Mutating a minibinder against a LytTR family regulator

The binder covers a surface of strands flanked by short helices and loops, where hydrophobic side chains lie among charged ones. That surface belongs to a LytTR family transcriptional regulator from Spirosoma profusum, and the sequence here may be a single domain of it. Structures and effects on binding all come from a model's predictions, with nothing tested at the bench.

Target: METIELRGTKSRRRVEIRFIEYCVSDGNYTYVYLKGEQPVLMAKTLLRFAEQLPNFIRIHKGTLVNPAHIIGHRSQKGNVLVCLSGDRALLVSRRRATGFRQQLFGQTN

Starting binder, 87 residues: NNKKNGEGYSDEEKARFAVNLMRIQKSRIASYAKKGENKKALALIKAVKDFVFAAEEVVKKMSPKDREEFEKLYREILEIEKKIKAQ

The binder meets the target through its N-terminal loop and first two helices. Each candidate carries mutations in the binder and is compared with the incumbent, the best design so far, which at first is the starting binder.

1. Q: What do Phe53→Glu and Glu56→Tyr, both in helix 2, do together? A: The modelled interface deteriorates sharply. In the incumbent, Phe53 rests against the target's Arg18, Phe19 and Lys35, while Glu56 grazes Lys35. The candidate cannot be placed with confidence, so its contacts are unknown. Losing either the ring or the acid near Lys35 could be responsible.

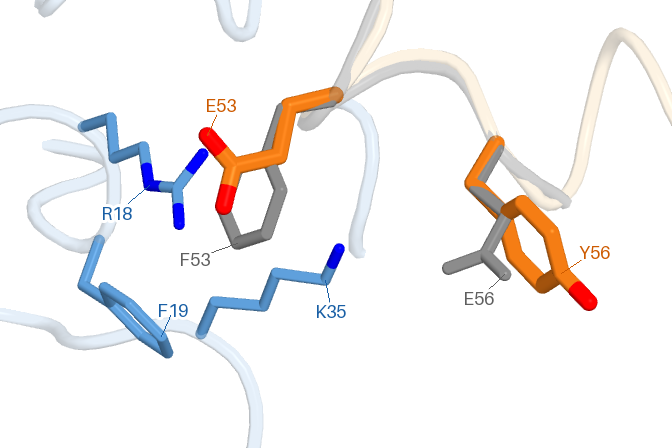
Phe53→Glu and Glu56→Tyr laid onto the incumbent's pose by target Arg18, Phe19 and Lys35, with old side chains gray, new ones orange and target residues blue. Throughout, dashed lines are the polar contacts of just the one model drawn; a bond that most other predictions lack is treated as absent in the text.

2. Q: How does Arg28→Val in helix 1 fare? A: By the model, it is less likely to bind. Arg28 hydrogen-bonds to the backbone of target Phe105 and lies against Phe105 and Gly106. No reliable placement emerges for the candidate, but valine is short and has no side-chain donor, so it presumably cannot replace that bond.

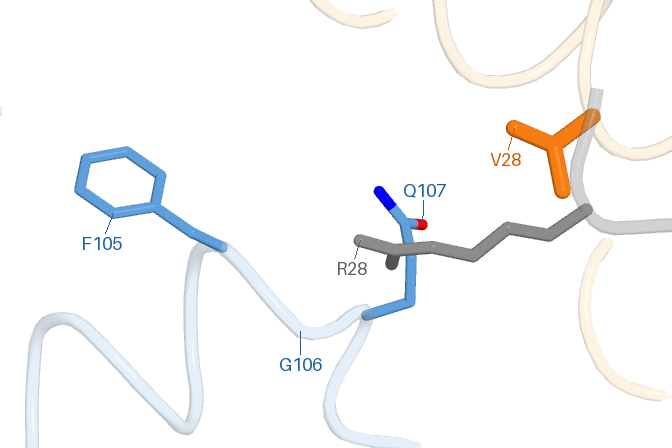
Arg28→Val near target Phe105, Gly106 and Gln107.

3. Q: And Arg28→Trp? A: This candidate is much less likely to bind, by the model, and its position is also uncertain. Since neither a small hydrophobe nor a large ring substitutes, arginine's flexible reach to the backbone of target Phe105 probably matters more than bulk.

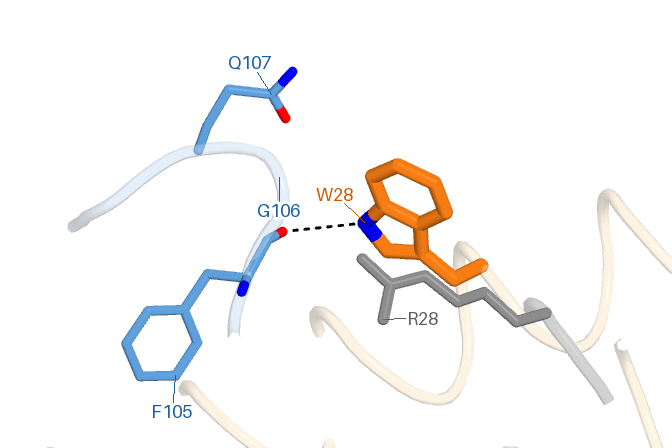
Arg28→Trp near target Phe105, Gly106 and Gln107.

4. Q: What follows from Lys46→Ser with Ala54→Tyr in helix 2? A: The modelled interface deteriorates greatly. Lys46 forms a salt bridge with target Glu2, and Ala54 sits against target His69. Serine gives up the charge and tyrosine may crowd a snug site, but the candidate has no dependable pose and neither mutation is tested alone.

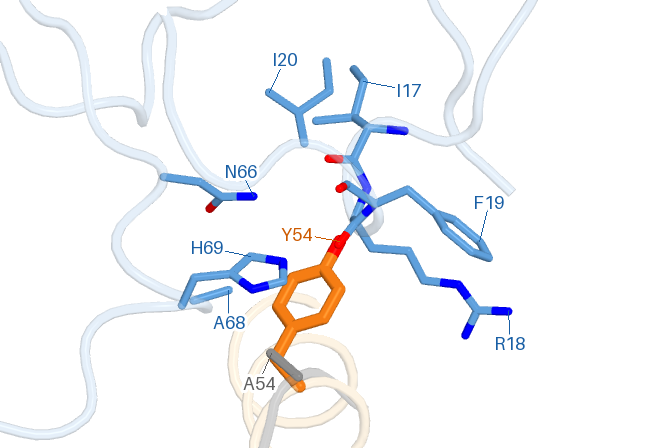
Ala54→Tyr laid onto the incumbent's pose near target Arg18, Phe19, Ala68 and His69.

5. Q: What does Glu56→Lys do alone? A: It leaves the binder far less likely to bind, by the model. Glu56 only brushes target Lys35, yet without it the complex is no longer convincingly predicted. Lysine may repel Lys35, and the loss of a favorable negative charge would fit the earlier tyrosine too.

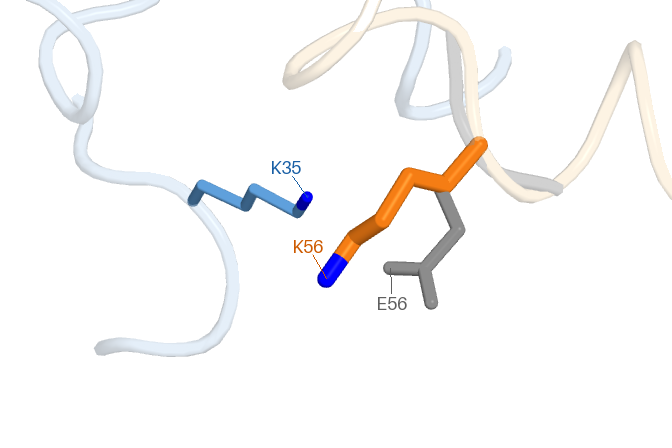
Glu56→Lys laid onto the incumbent's pose beside target Lys35.

6. Q: How does Phe53→Gln compare? A: The modelled interface deteriorates steeply, and no trustworthy arrangement remains. This mutation isolates position 53. A phenyl ring can lie against target Phe19 and the long side chains of Arg18 and Lys35, and a polar amide probably covers that patch poorly.

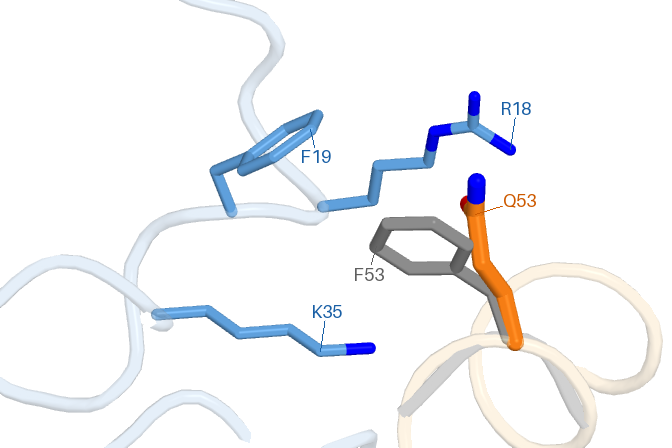
Phe53→Gln laid onto the incumbent's pose by target Arg18, Phe19 and Lys35.

7. Q: What happens with Tyr9→Arg in the loop and Lys14→Arg in helix 1? A: The candidate is about as likely to bind, by the model, so the incumbent stays. Tyr9 lies across target Gly72, His73, Arg74 and Cys83 and hydrogen-bonds to the backbone of Arg74 and Leu81, whereas Arg9 finds no lasting partner. Arg14 keeps lysine's contact with target Ile71 and its salt bridge to Asp87. The binder shifts, and its Glu13 loses a salt bridge to Arg74. The contacts do not explain why these losses cost so little.

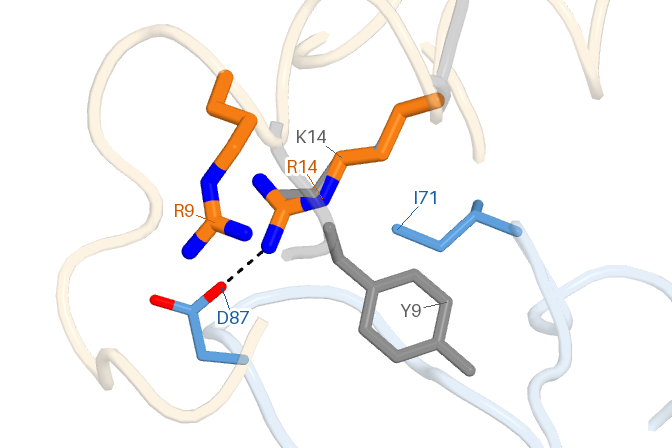
Tyr9→Arg and Lys14→Arg, with the old binder laid onto the new pose, by target Ile71 and Asp87.

8. Q: What about Gly6→Met in the loop with Phe53→Tyr? A: A severe deterioration of the modelled interface follows. Gly6 skims target Leu81 and Ala89, and methionine might crowd them or restrict the loop. Tyr53 keeps a ring but adds a hydroxyl that may not fit. With the pose unresolved, the blame cannot be divided.

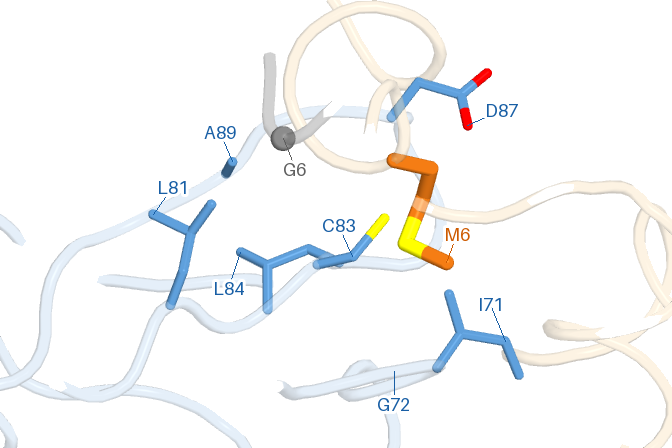
Gly6→Met laid onto the incumbent's pose near target Leu81, Cys83, Asp87 and Ala89.

9. Q: What is the effect of Phe53→Asp? A: By the model, binding becomes far less likely, and the binder has no clear placement. An acid might seem suited to target Arg18 and Lys35, but aspartate is short and a poor helix former. The results so far suggest that this patch needs nonpolar cover more than an opposite charge.

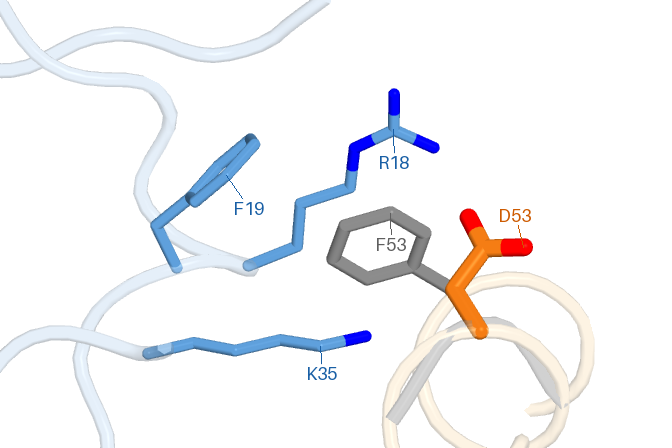
Phe53→Asp laid onto the incumbent's pose by target Arg18, Phe19 and Lys35.

10. Q: How do Asn5→Arg in the loop and Phe17→Tyr in helix 1 fare? A: The modelled interface improves, and this candidate becomes the incumbent. Asn5 hardly reaches target Ala89, whereas Arg5 forms a salt bridge with Asp87. Tyr17 keeps phenylalanine's seat on target Ile70, Ile71, Gly72 and His73, though Leu104 drops away in this prediction. Binder Glu56 also gains a salt bridge to Lys35. The new charge pairs may help, but neither mutation can be credited alone.

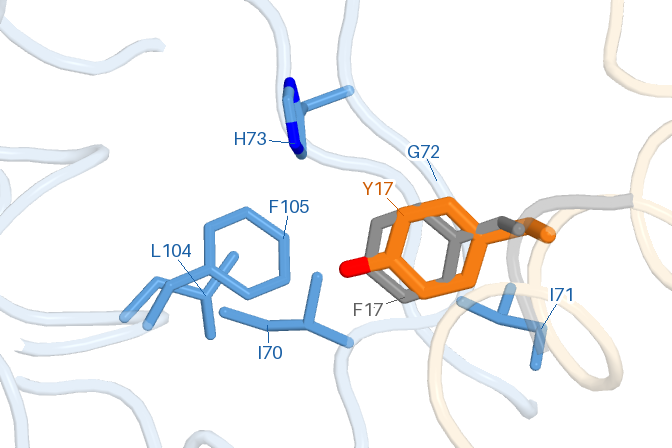
Phe17→Tyr by target Ile70, Ile71, Gly72, His73 and Leu104.

11. Q: What does Tyr9→Phe do? A: The binder is much more likely to bind, by the model, and the mutation is carried forward. In the incumbent, Tyr9 hydrogen-bonds to the backbone of target His73. Phe9 gives up that bond, stays against Gly72, His73, Arg74 and Cys83, and adds Leu81, while binder Phe51 loses touch with Ile71. A ring with no hydroxyl to bury may settle better into this partly hydrophobic site.

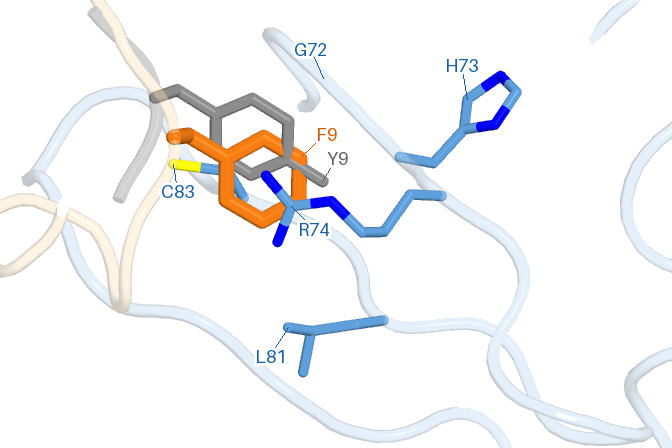
Tyr9→Phe among target Gly72, His73, Arg74, Leu81 and Cys83.

12. Q: What if position 17 reverts, through Tyr17→Phe? A: The modelled interface is essentially unchanged, and Tyr17 stays. Both rings touch target Ile70 through His73 and Leu104, which the incumbent's tyrosine now reaches. The hydroxyl seems to add little here, hinting that Arg5 mattered more in candidate 10, although the loop has since changed.

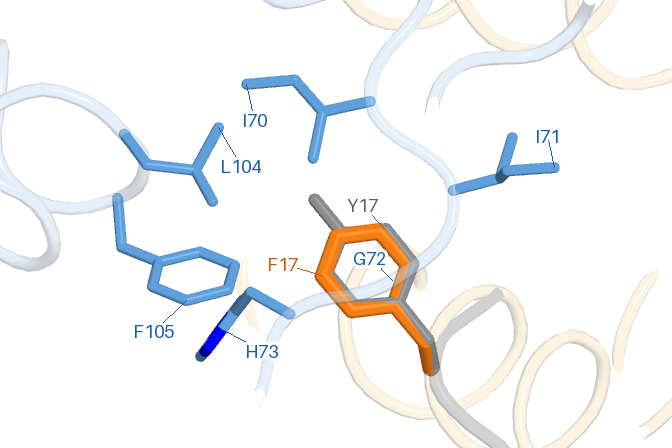
Tyr17→Phe by target Ile70, Ile71, Gly72, His73 and Leu104.

13. Q: And Tyr17→Asn? A: The model makes this candidate less likely to bind. Asn17 retains only target Gly72, and binder Ile24 parts from Phe105. New contacts from binder Lys14 to Cys83 and Phe51 to Ile71 evidently do not compensate. Asparagine is probably too small to cover what the ring does.

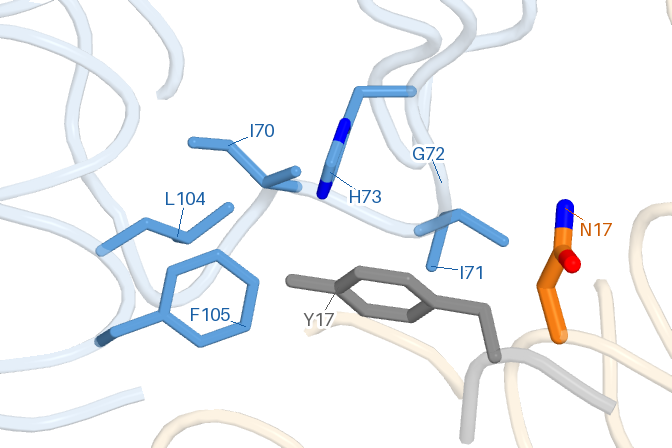
Tyr17→Asn by target Ile70, Ile71, Gly72, His73 and Leu104.

14. Q: What comes of Ala47→Phe in helix 2? A: The modelled interface improves, giving a new incumbent. Ala47 makes no persistent contact, but Phe47 reaches target Pro67 and Ala68. The gain plausibly comes from burying these nonpolar residues at the start of a target helix.

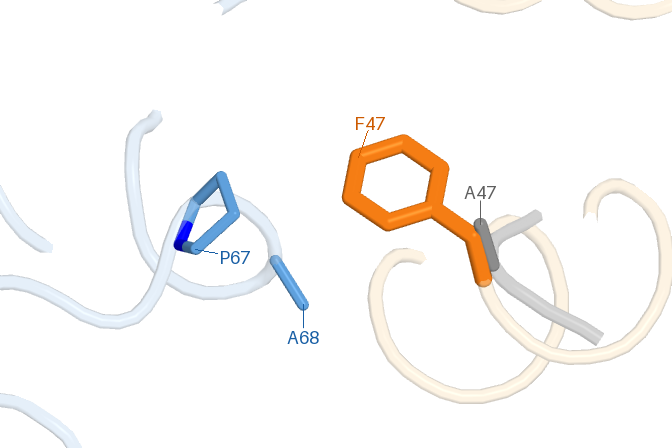
Ala47→Phe beside target Pro67 and Ala68.

15. Q: How does Phe47→Trp compare? A: It is less likely to bind, by the model, so Phe47 stays. Tryptophan touches the same target residues, Pro67 and Ala68, while neighboring binder Lys46 loses its salt bridge to Glu2. The wider ring may disturb that pair without gaining a partner of its own.

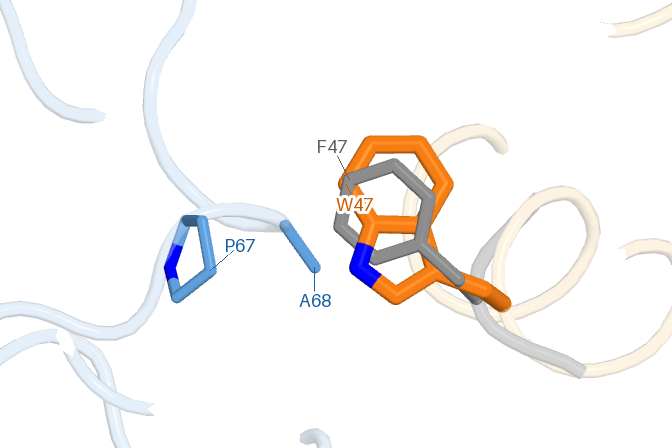
Phe47→Trp beside target Pro67 and Ala68.

16. Q: What does Tyr17→His do? A: The modelled interface holds roughly steady, and the incumbent remains. His17 lies against target Ile70, Ile71 and Gly72 and hydrogen-bonds to His73 and the backbone of Ile70, but misses Leu104. Polar bonds may make up for the smaller ring.

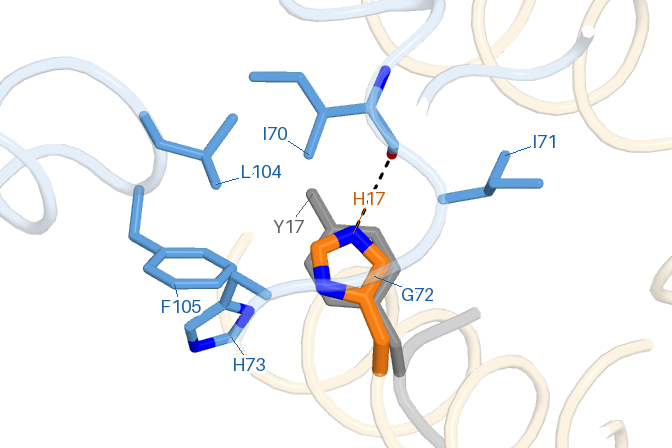
Tyr17→His by target Ile70, Ile71, Gly72, His73 and Leu104.

The best design is candidate 14, which carries Asn5→Arg, Tyr9→Phe, Phe17→Tyr and Ala47→Phe. By the model, it is far more likely to bind than the starting binder, and its interface is confidently predicted.

Final binder: NNKKRGEGFSDEEKARYAVNLMRIQKSRIASYAKKGENKKALALIKFVKDFVFAAEEVVKKMSPKDREEFEKLYREILEIEKKIKAQ

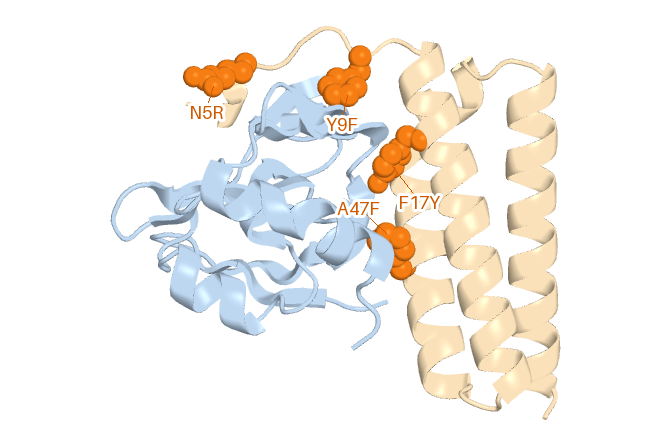
The final complex, with the target pale blue, the binder pale orange and side chains that differ from the start as orange spheres.

For this target, the predictions favor aromatic rings spread along the interface. They prefer phenylalanine at binder position 9 against target Gly72 to Arg74 and Leu81 to Cys83, at 47 against Pro67 and Ala68, and at 53 against Arg18, Phe19 and Lys35. Position 17, over Ile70 to His73, accepts tyrosine, phenylalanine or histidine.

Around these rings, the predictions favor keeping Arg28 for the backbone of target Phe105 and Glu56 near Lys35. The final model also pairs binder Glu13 with Arg74, Lys14 with Asp87 and Lys46 with Glu2, and sets Leu21 and Ile24 against Phe105, though none is tested alone. Arg5 may help, but its salt bridge is absent from the final model.

The predictions disfavor glutamine or an acid at 53, valine or tryptophan at 28, lysine at 56, asparagine at 17 and tryptophan at 47. Bulk at 6 or 54 and serine at 46 are suspect only as parts of paired mutations.